We start with a 72-residue minibinder that lays two helices against a phage tail assembly protein from Brevundimonas. Every structure and binding outcome here is a computed estimate, and none has been measured.

Here is the target: MSDTELQSGDDEAPAFERGVDDNGRAWVKVPLQRPLQRADNKYDHVIVRAPLGSDYQGTSLSAIHQADYNALCVVIPRITEPVIHKQDLQRMPSDDLAMISGEVVAFLYTRAQRRQLGLTE

And here is the starting design: HNLTQKEFLELLLKMATKRYRRGAASLRRQIAEARDAGDDERRRALEAKLQEGTEDFEILKAVLEANIAKYN

Co-folded model of the target and the binder:
Amino acid sequence: MSDTELQSGDDEAPAFERGVDDNGRAWVKVPLQRPLQRADNKYDHVIVRAPLGSDYQGTSLSAIHQADYNALCVVIPRITEPVIHKQDLQRMPSDDLAMISGEVVAFLYTRAQRRQLGLTE
Amino acid sequence: HNLTQKEFLELLLKMATKRYRRGAASLRRQIAEARDAGDDERRRALEAKLQEGTEDFEILKAVLEANIAKYN
């Protein structure tokens, strides 16, 4: 098995689990390098949901499209389960921060999200 | 976290590119499997998914690169 076995999938990272909730809102499960502790629970992942218009209050869509760090720190607590608080973001390993932030920004550039943000595409 | 905004954008671009490449490679393997199996419905669905993902990634890449250029 070790010498001549075909290598399927050995250069692939595990796909993040993703789906759509009961309200039609897209989500993705992002694994964490450093688990979050909440009361008696320990979370080795977070669910990140596609931002809705109300999630951008207090920042601008333009800033989020530019992947502005401060703007992302405003939005991320509103769209994660369990909630990632500002305090968590400040202490989070940069790989975890980048993975979560990357998924948020990627939601903005899906075909479906572009239609939701503007009908003239 | 001592990243500048430019360094943060560069990290995001690197991660998005790596994730896209891995996902595209996986889809191409599945397309080949569906083709070999004669499963034309599955093959066409996978090809559409790959095309959509490529289009989304090209837009994301262009935006991140443009913003990196703004921050020195």

On the binder's first helix, Gln5 hydrogen-bonds to the backbone of target Ala67 and Tyr69, while Phe8, Leu11, Leu12 and Met15 line the target helix around Ala98. Binder Arg19 forms a salt bridge with target Glu103. On the second helix, Ile59, Leu60 and Val63 gather around target Tyr109, and Asn67 rests against target Gln66. We compare each mutant with its parent, the best design up to that point.

## Mutant 1: F8L

Here's the takeaway for F8L: predicted binding deteriorates. In the parent, this first-helix ring sits among target Tyr69, Leu72, Leu97 and Ser101. With leucine, the binder cannot be placed reliably. Both residues are hydrophobic, so the site probably needs the ring's size and shape. We keep Phe8.

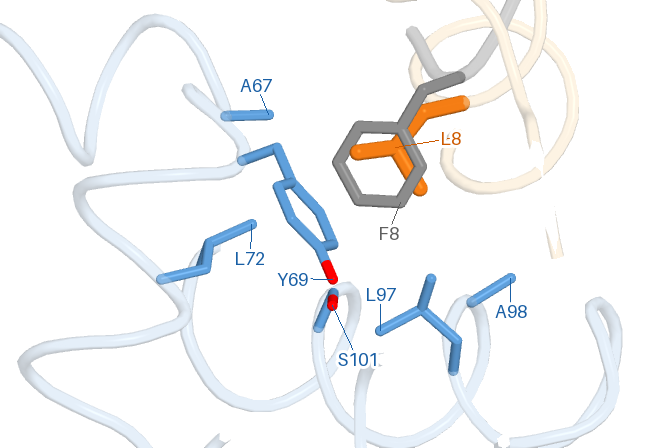
F8L is shown with the old side chain in gray, the new in orange, and target residues including Tyr69, Leu72, Leu97 and Ser101 in blue. Dashes in these pictures mark polar contacts in a single prediction; the discussion ignores those that don't recur across predictions.

## Mutant 2: Q5K

Next we evaluate Q5K, and this binder is predicted to bind more weakly than the parent. Glutamine's amide can both donate and accept hydrogen bonds, which suits the backbone of target Ala67 and Tyr69. Lysine's side chain only donates, which may be why no dependable binding arrangement emerges.

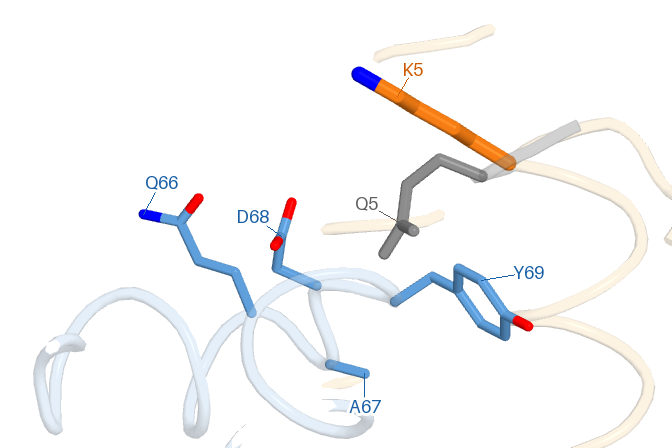
Q5K is shown beside target Ala67, Asp68 and Tyr69.

## Mutant 3: Q5A

Compared with the parent, the binder carrying Q5A shows a loss of predicted affinity. A methyl group cannot make glutamine's hydrogen bonds, and the placement is again uncertain. That suggests the trouble with lysine goes beyond its charge. Gln5 stays.

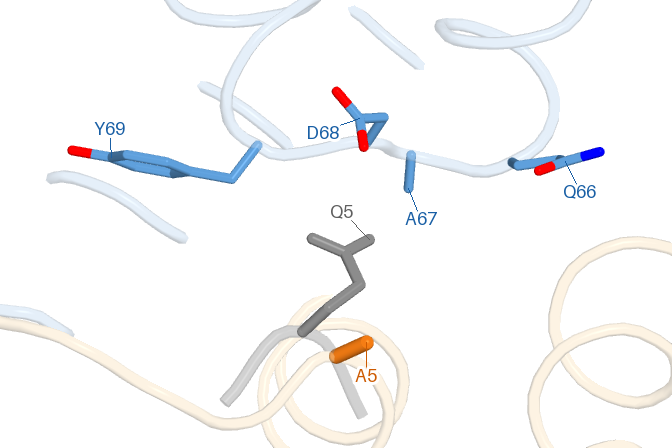
Q5A appears with target residues Gln66 through Tyr69.

## Mutant 4: L9M

For L9M, the takeaway is that modelled binding holds steady. Leu9, on the first helix, only grazes target Gln66 and Ala67. Methionine settles against that alanine, but binder His1 loses contacts with target Met92, Ser94 and Leu97. These changes may cancel, and we keep leucine.

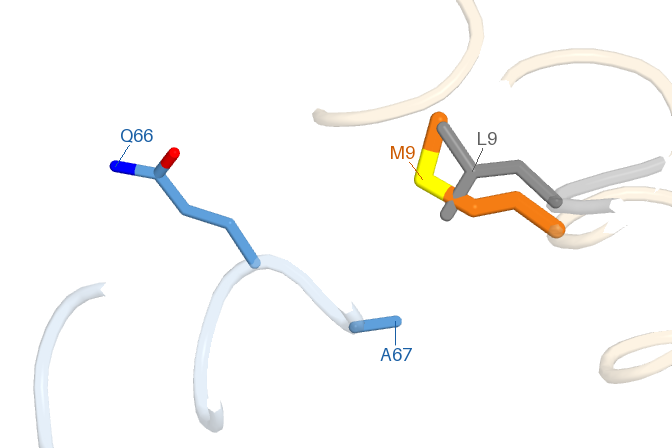
L9M is drawn beside target Gln66 and Ala67.

## Mutant 5: L64W

Now we evaluate L64W, which is expected to bind more weakly than the parent. Leu64, on the second helix, just brushes target Ala67, and with tryptophan the complex has no trustworthy arrangement. The big ring may crowd the interface or the binder's own helices.

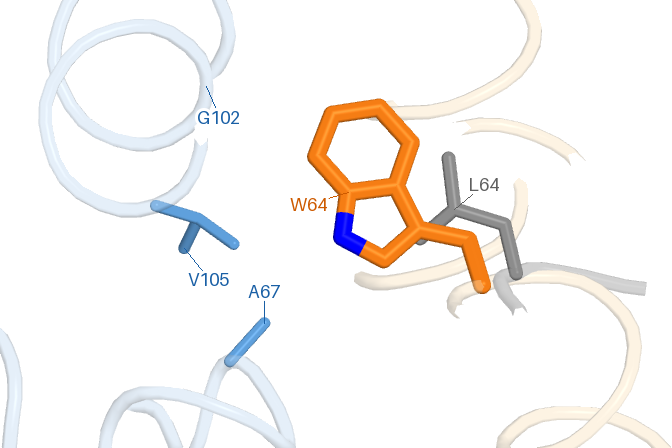
L64W is shown with target Ala67, Gly102 and Val105.

## Mutant 6: K18R

Relative to the parent, K18R shows a gain in predicted affinity. Neither residue keeps a lasting target contact from this first-helix position, so direct contacts don't explain it. The effect may be indirect: neighbouring Arg19 now packs against its salt-bridge partner, target Glu103, though binder Gln5 loses touch with target Asp68. This mutant becomes the parent.

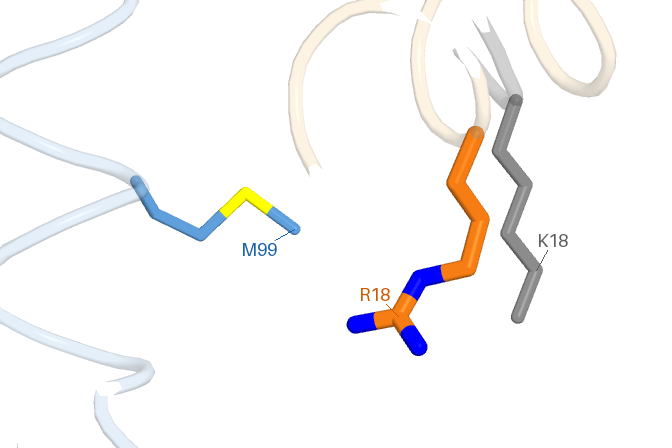
K18R appears with target Met99.

## Mutant 7: L60V

Here's the takeaway for L60V: computed binding weakens. In the current parent, Leu60 reaches from the second helix to target Ala106. Valine meets target Tyr109 instead, and binder Arg19 loses its new packing against target Glu103. Leucine's extra reach seems to matter, and we retain it.

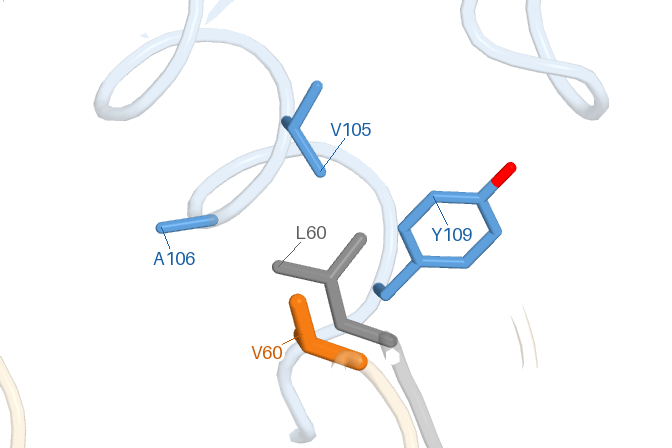
L60V is drawn with target Val105, Ala106 and Tyr109.

## Mutant 8: V63T

We evaluate V63T and find it is predicted to bind less tightly than the parent. Both side chains lean from the second helix onto target Tyr109. Threonine has nearly valine's shape but trades a methyl for a hydroxyl, which is probably costly to shield from water against that ring.

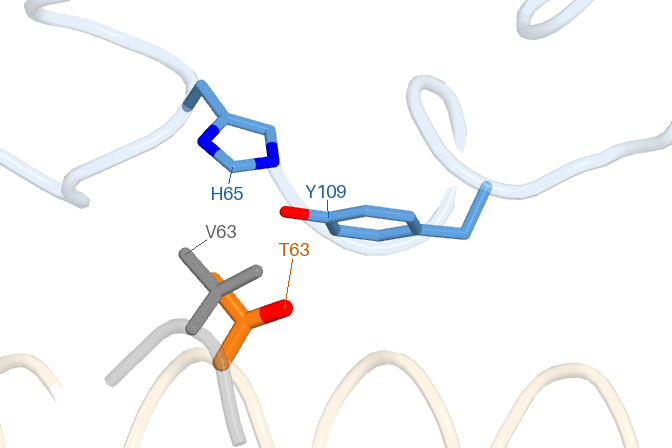
V63T is shown with target His65 and Tyr109.

## Mutant 9: V63I

Against the parent, V63I shows a drop in modelled affinity. The contact with target Tyr109 persists, and binder His1 even adds packing against target Met92, so the contacts offer no clear cause. Perhaps there is little room for the extra carbon. Val63 stays.

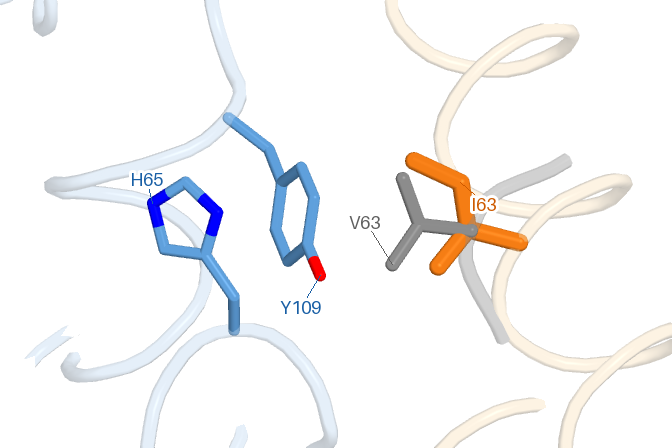
V63I appears alongside target His65 and Tyr109.

## Mutant 10: N67L

The takeaway for N67L is that predicted binding improves greatly. Leucine rests on target Gln66 just as asparagine does, but the whole binder shifts. Its Arg19 gains a hydrogen bond to the backbone of target Lys29, packs against target Met99, and moves clear of the like-charged target Arg18. Binder Leu27 picks up target Phe16, while binder Phe8 lets go of target Ser101.

A nonpolar side chain late in the second helix may sit better against glutamine's carbon chain, encouraging a placement that benefits the first helix too. We carry N67L forward with K18R.

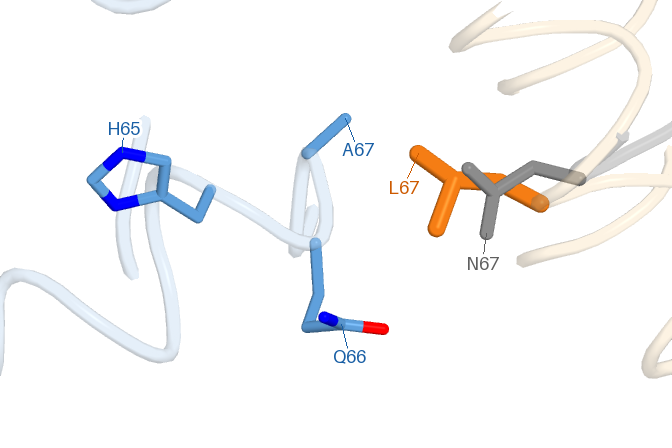
N67L is drawn with target His65, Gln66 and Ala67.

## Mutant 11: L12Q

Next we evaluate L12Q, which is expected to bind about as strongly as the parent. Glutamine preserves leucine's contacts with target Ala98 and Ser101. Along the same helix, binder Phe8 gains target Leu97 and Ala98, while binder Met15 loses that alanine. A polar tip seems tolerable here, but the parent stands.

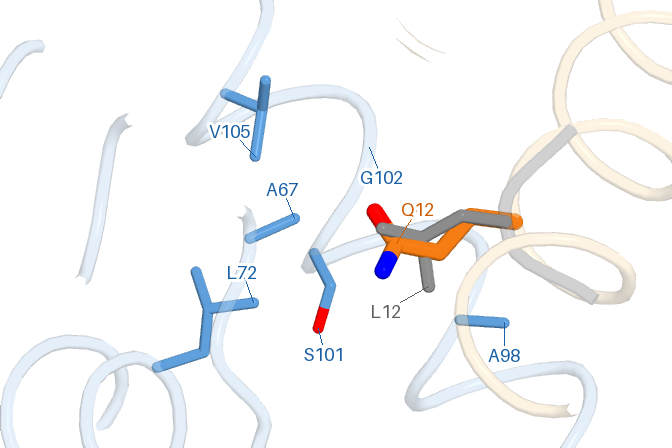
L12Q is shown among target residues including Ala98 and Ser101.

## Mutant 12: L12M

Compared with the parent, the binder carrying L12M gains predicted affinity. Methionine holds on to target Ala98 and Ser101 and also reaches target Ala67. Binder Phe8 gains target Ala98 as binder Met15 loses it, and binder Leu60 adds target Gly102.

Glutamine brings a similar exchange at that alanine without benefit, so the likelier explanation is methionine's long, flexible, nonpolar chain bridging the target's helix and loop. L12M joins the parent.

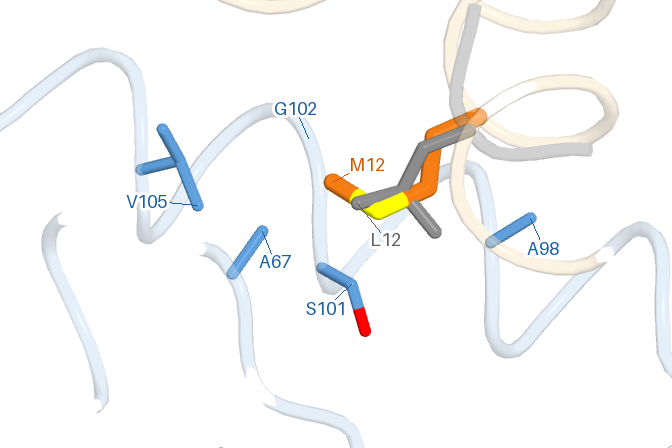
L12M appears with target residues including Ala67, Ala98 and Ser101.

## Mutant 13: L27Q

Here's the takeaway for L27Q: computed binding hardly moves. Leu27, on the first helix, lies against target loop residues Ala15 and Phe16. Glutamine keeps only the phenylalanine, which suggests the alanine contact contributes little. We stay with leucine.

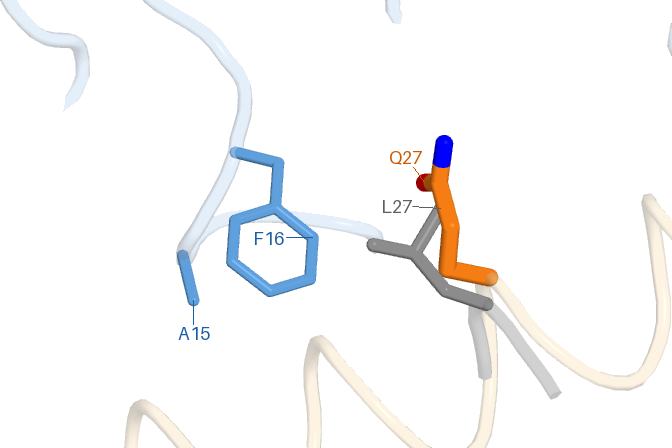
L27Q is drawn beside target Ala15 and Phe16.

## Mutant 14: V63A

We evaluate V63A, and it is modelled to bind about as well as the parent. Alanine still touches target Tyr109. Binder Arg19 gains packing against target Glu103, and binder Leu60 loses target Gly102. Taken with threonine and isoleucine, both tried in an earlier parent, this points to a preference for small, nonpolar side chains. Valine remains.

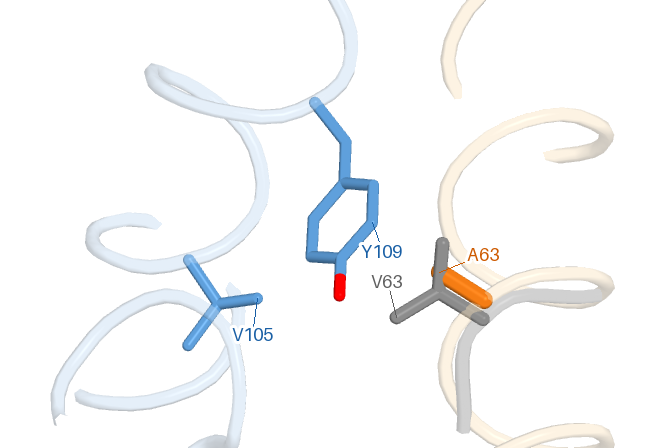
V63A is shown with target Val105 and Tyr109.

## Mutant 15: Q5V

Relative to the parent, Q5V shows a loss of expected affinity. The hydrogen bonds to the backbone of target Ala67 and Tyr69 disappear, and valine finds no stable contact in their place. As with lysine and alanine, the missing amide is the likely cause.

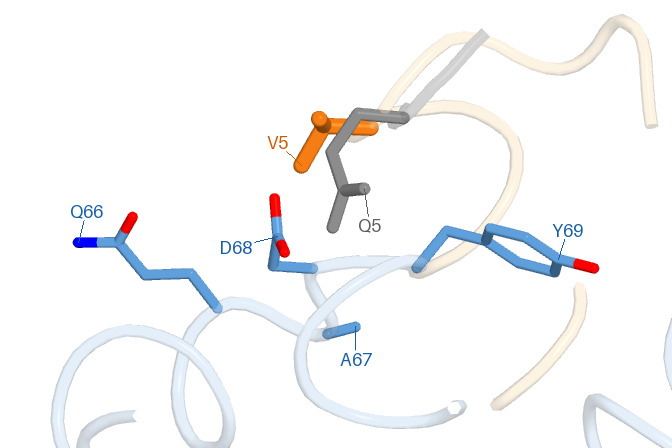
Q5V appears with target Ala67, Asp68 and Tyr69.

## Mutant 16: L50I

For L50I, the takeaway is that predicted binding stays level. Either side chain merely skims target Phe16 from the second helix, so moving the branch point probably changes little that the target can feel. The parent is unchanged.

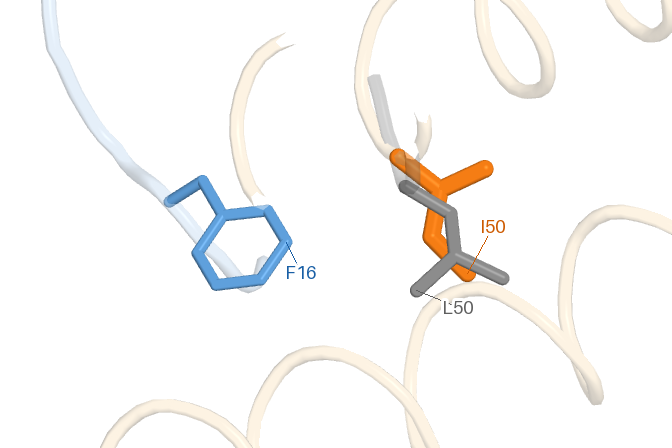
L50I is drawn near target Phe16.

## Mutant 17: S26W

Now we evaluate S26W, which is computed to bind about as strongly as the parent. Serine, on the first helix, scarcely reaches target Ala13 and Ala15, whereas tryptophan spreads across target Glu12, Ala13, Pro14 and Ala15. This stretch may be too mobile or exposed to reward the extra contact. We keep serine.

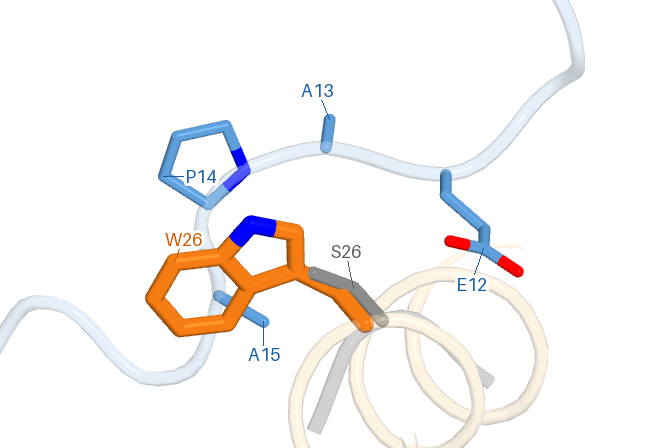
S26W is shown with target Glu12, Ala13, Pro14 and Ala15.

## Mutant 18: L27M

Against the parent, L27M shows essentially no change in predicted affinity. Methionine covers target Ala15 and Phe16 as leucine does, and binder Leu50 gains contact with the same ring. With glutamine also tolerated, position 27 looks permissive, and leucine stays.

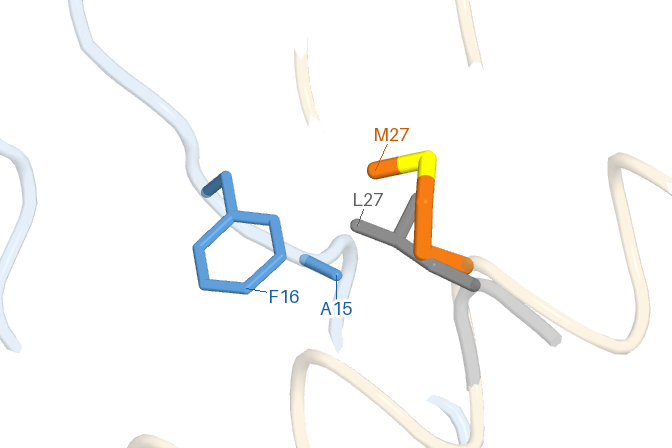
L27M appears beside target Ala15 and Phe16.

## Mutant 19: I59F

Here's the takeaway for I59F: modelled binding deteriorates. Phenylalanine retains isoleucine's contact with target Tyr109 and adds target Arg114, but binder Asp56, a turn away on the second helix, loses target Thr110. The bulkier ring may disturb how that helix sits, and we keep Ile59.

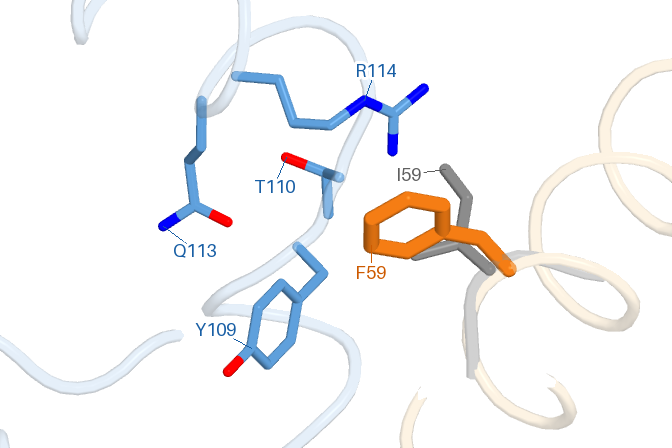
I59F is drawn with target Tyr109, Thr110 and Arg114.

## What this target wants

The best design carries K18R, N67L and L12M. It is predicted to bind far better than the starting design, and its interface is modelled with confidence.

Here is its sequence: HNLTQKEFLELMLKMATRRYRRGAASLRRQIAEARDAGDDERRRALEAKLQEGTEDFEILKAVLEALIAKYN

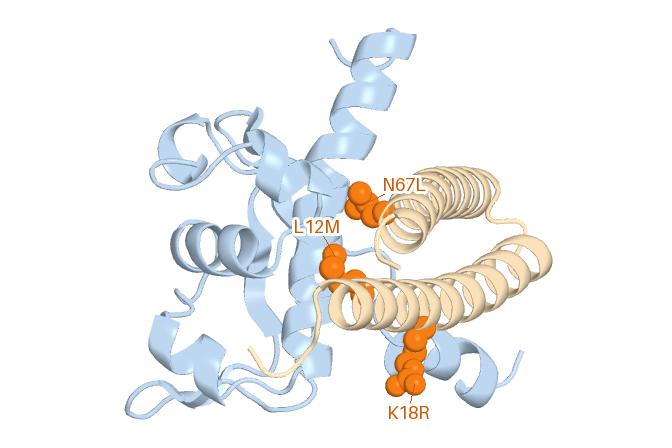
The whole final complex is shown with the target in pale blue, the binder in pale orange, and the K18R, N67L and L12M side chains as orange spheres.

On the binder's first helix, the predictions favor glutamine at 5 to hydrogen-bond with the target backbone, phenylalanine at 8 against target Tyr69 and Leu72, and methionine at 12 to span target Ala67, Ala98 and Ser101. They prefer arginine to lysine at 18, apparently indirectly. Binder Arg19, never swapped itself, links to target Lys29, Met99 and Glu103.

On the second helix, they favor nonpolar side chains of closely matched size: isoleucine at 59 and valine or alanine at 63 against target Tyr109, and leucine at 60 against target Gly102, Val105 and Ala106. Leucine at 67, beside target Gln66, brings the largest predicted gain.

They argue against removing the amide at binder position 5, shrinking 8 or 60, adding bulk at 59, 63 or 64, and placing a hydroxyl at 63. The swaps at 26, 27 and 50, facing the target's loop around Ala15 and Phe16, leave predicted binding about the same, even when they add contacts.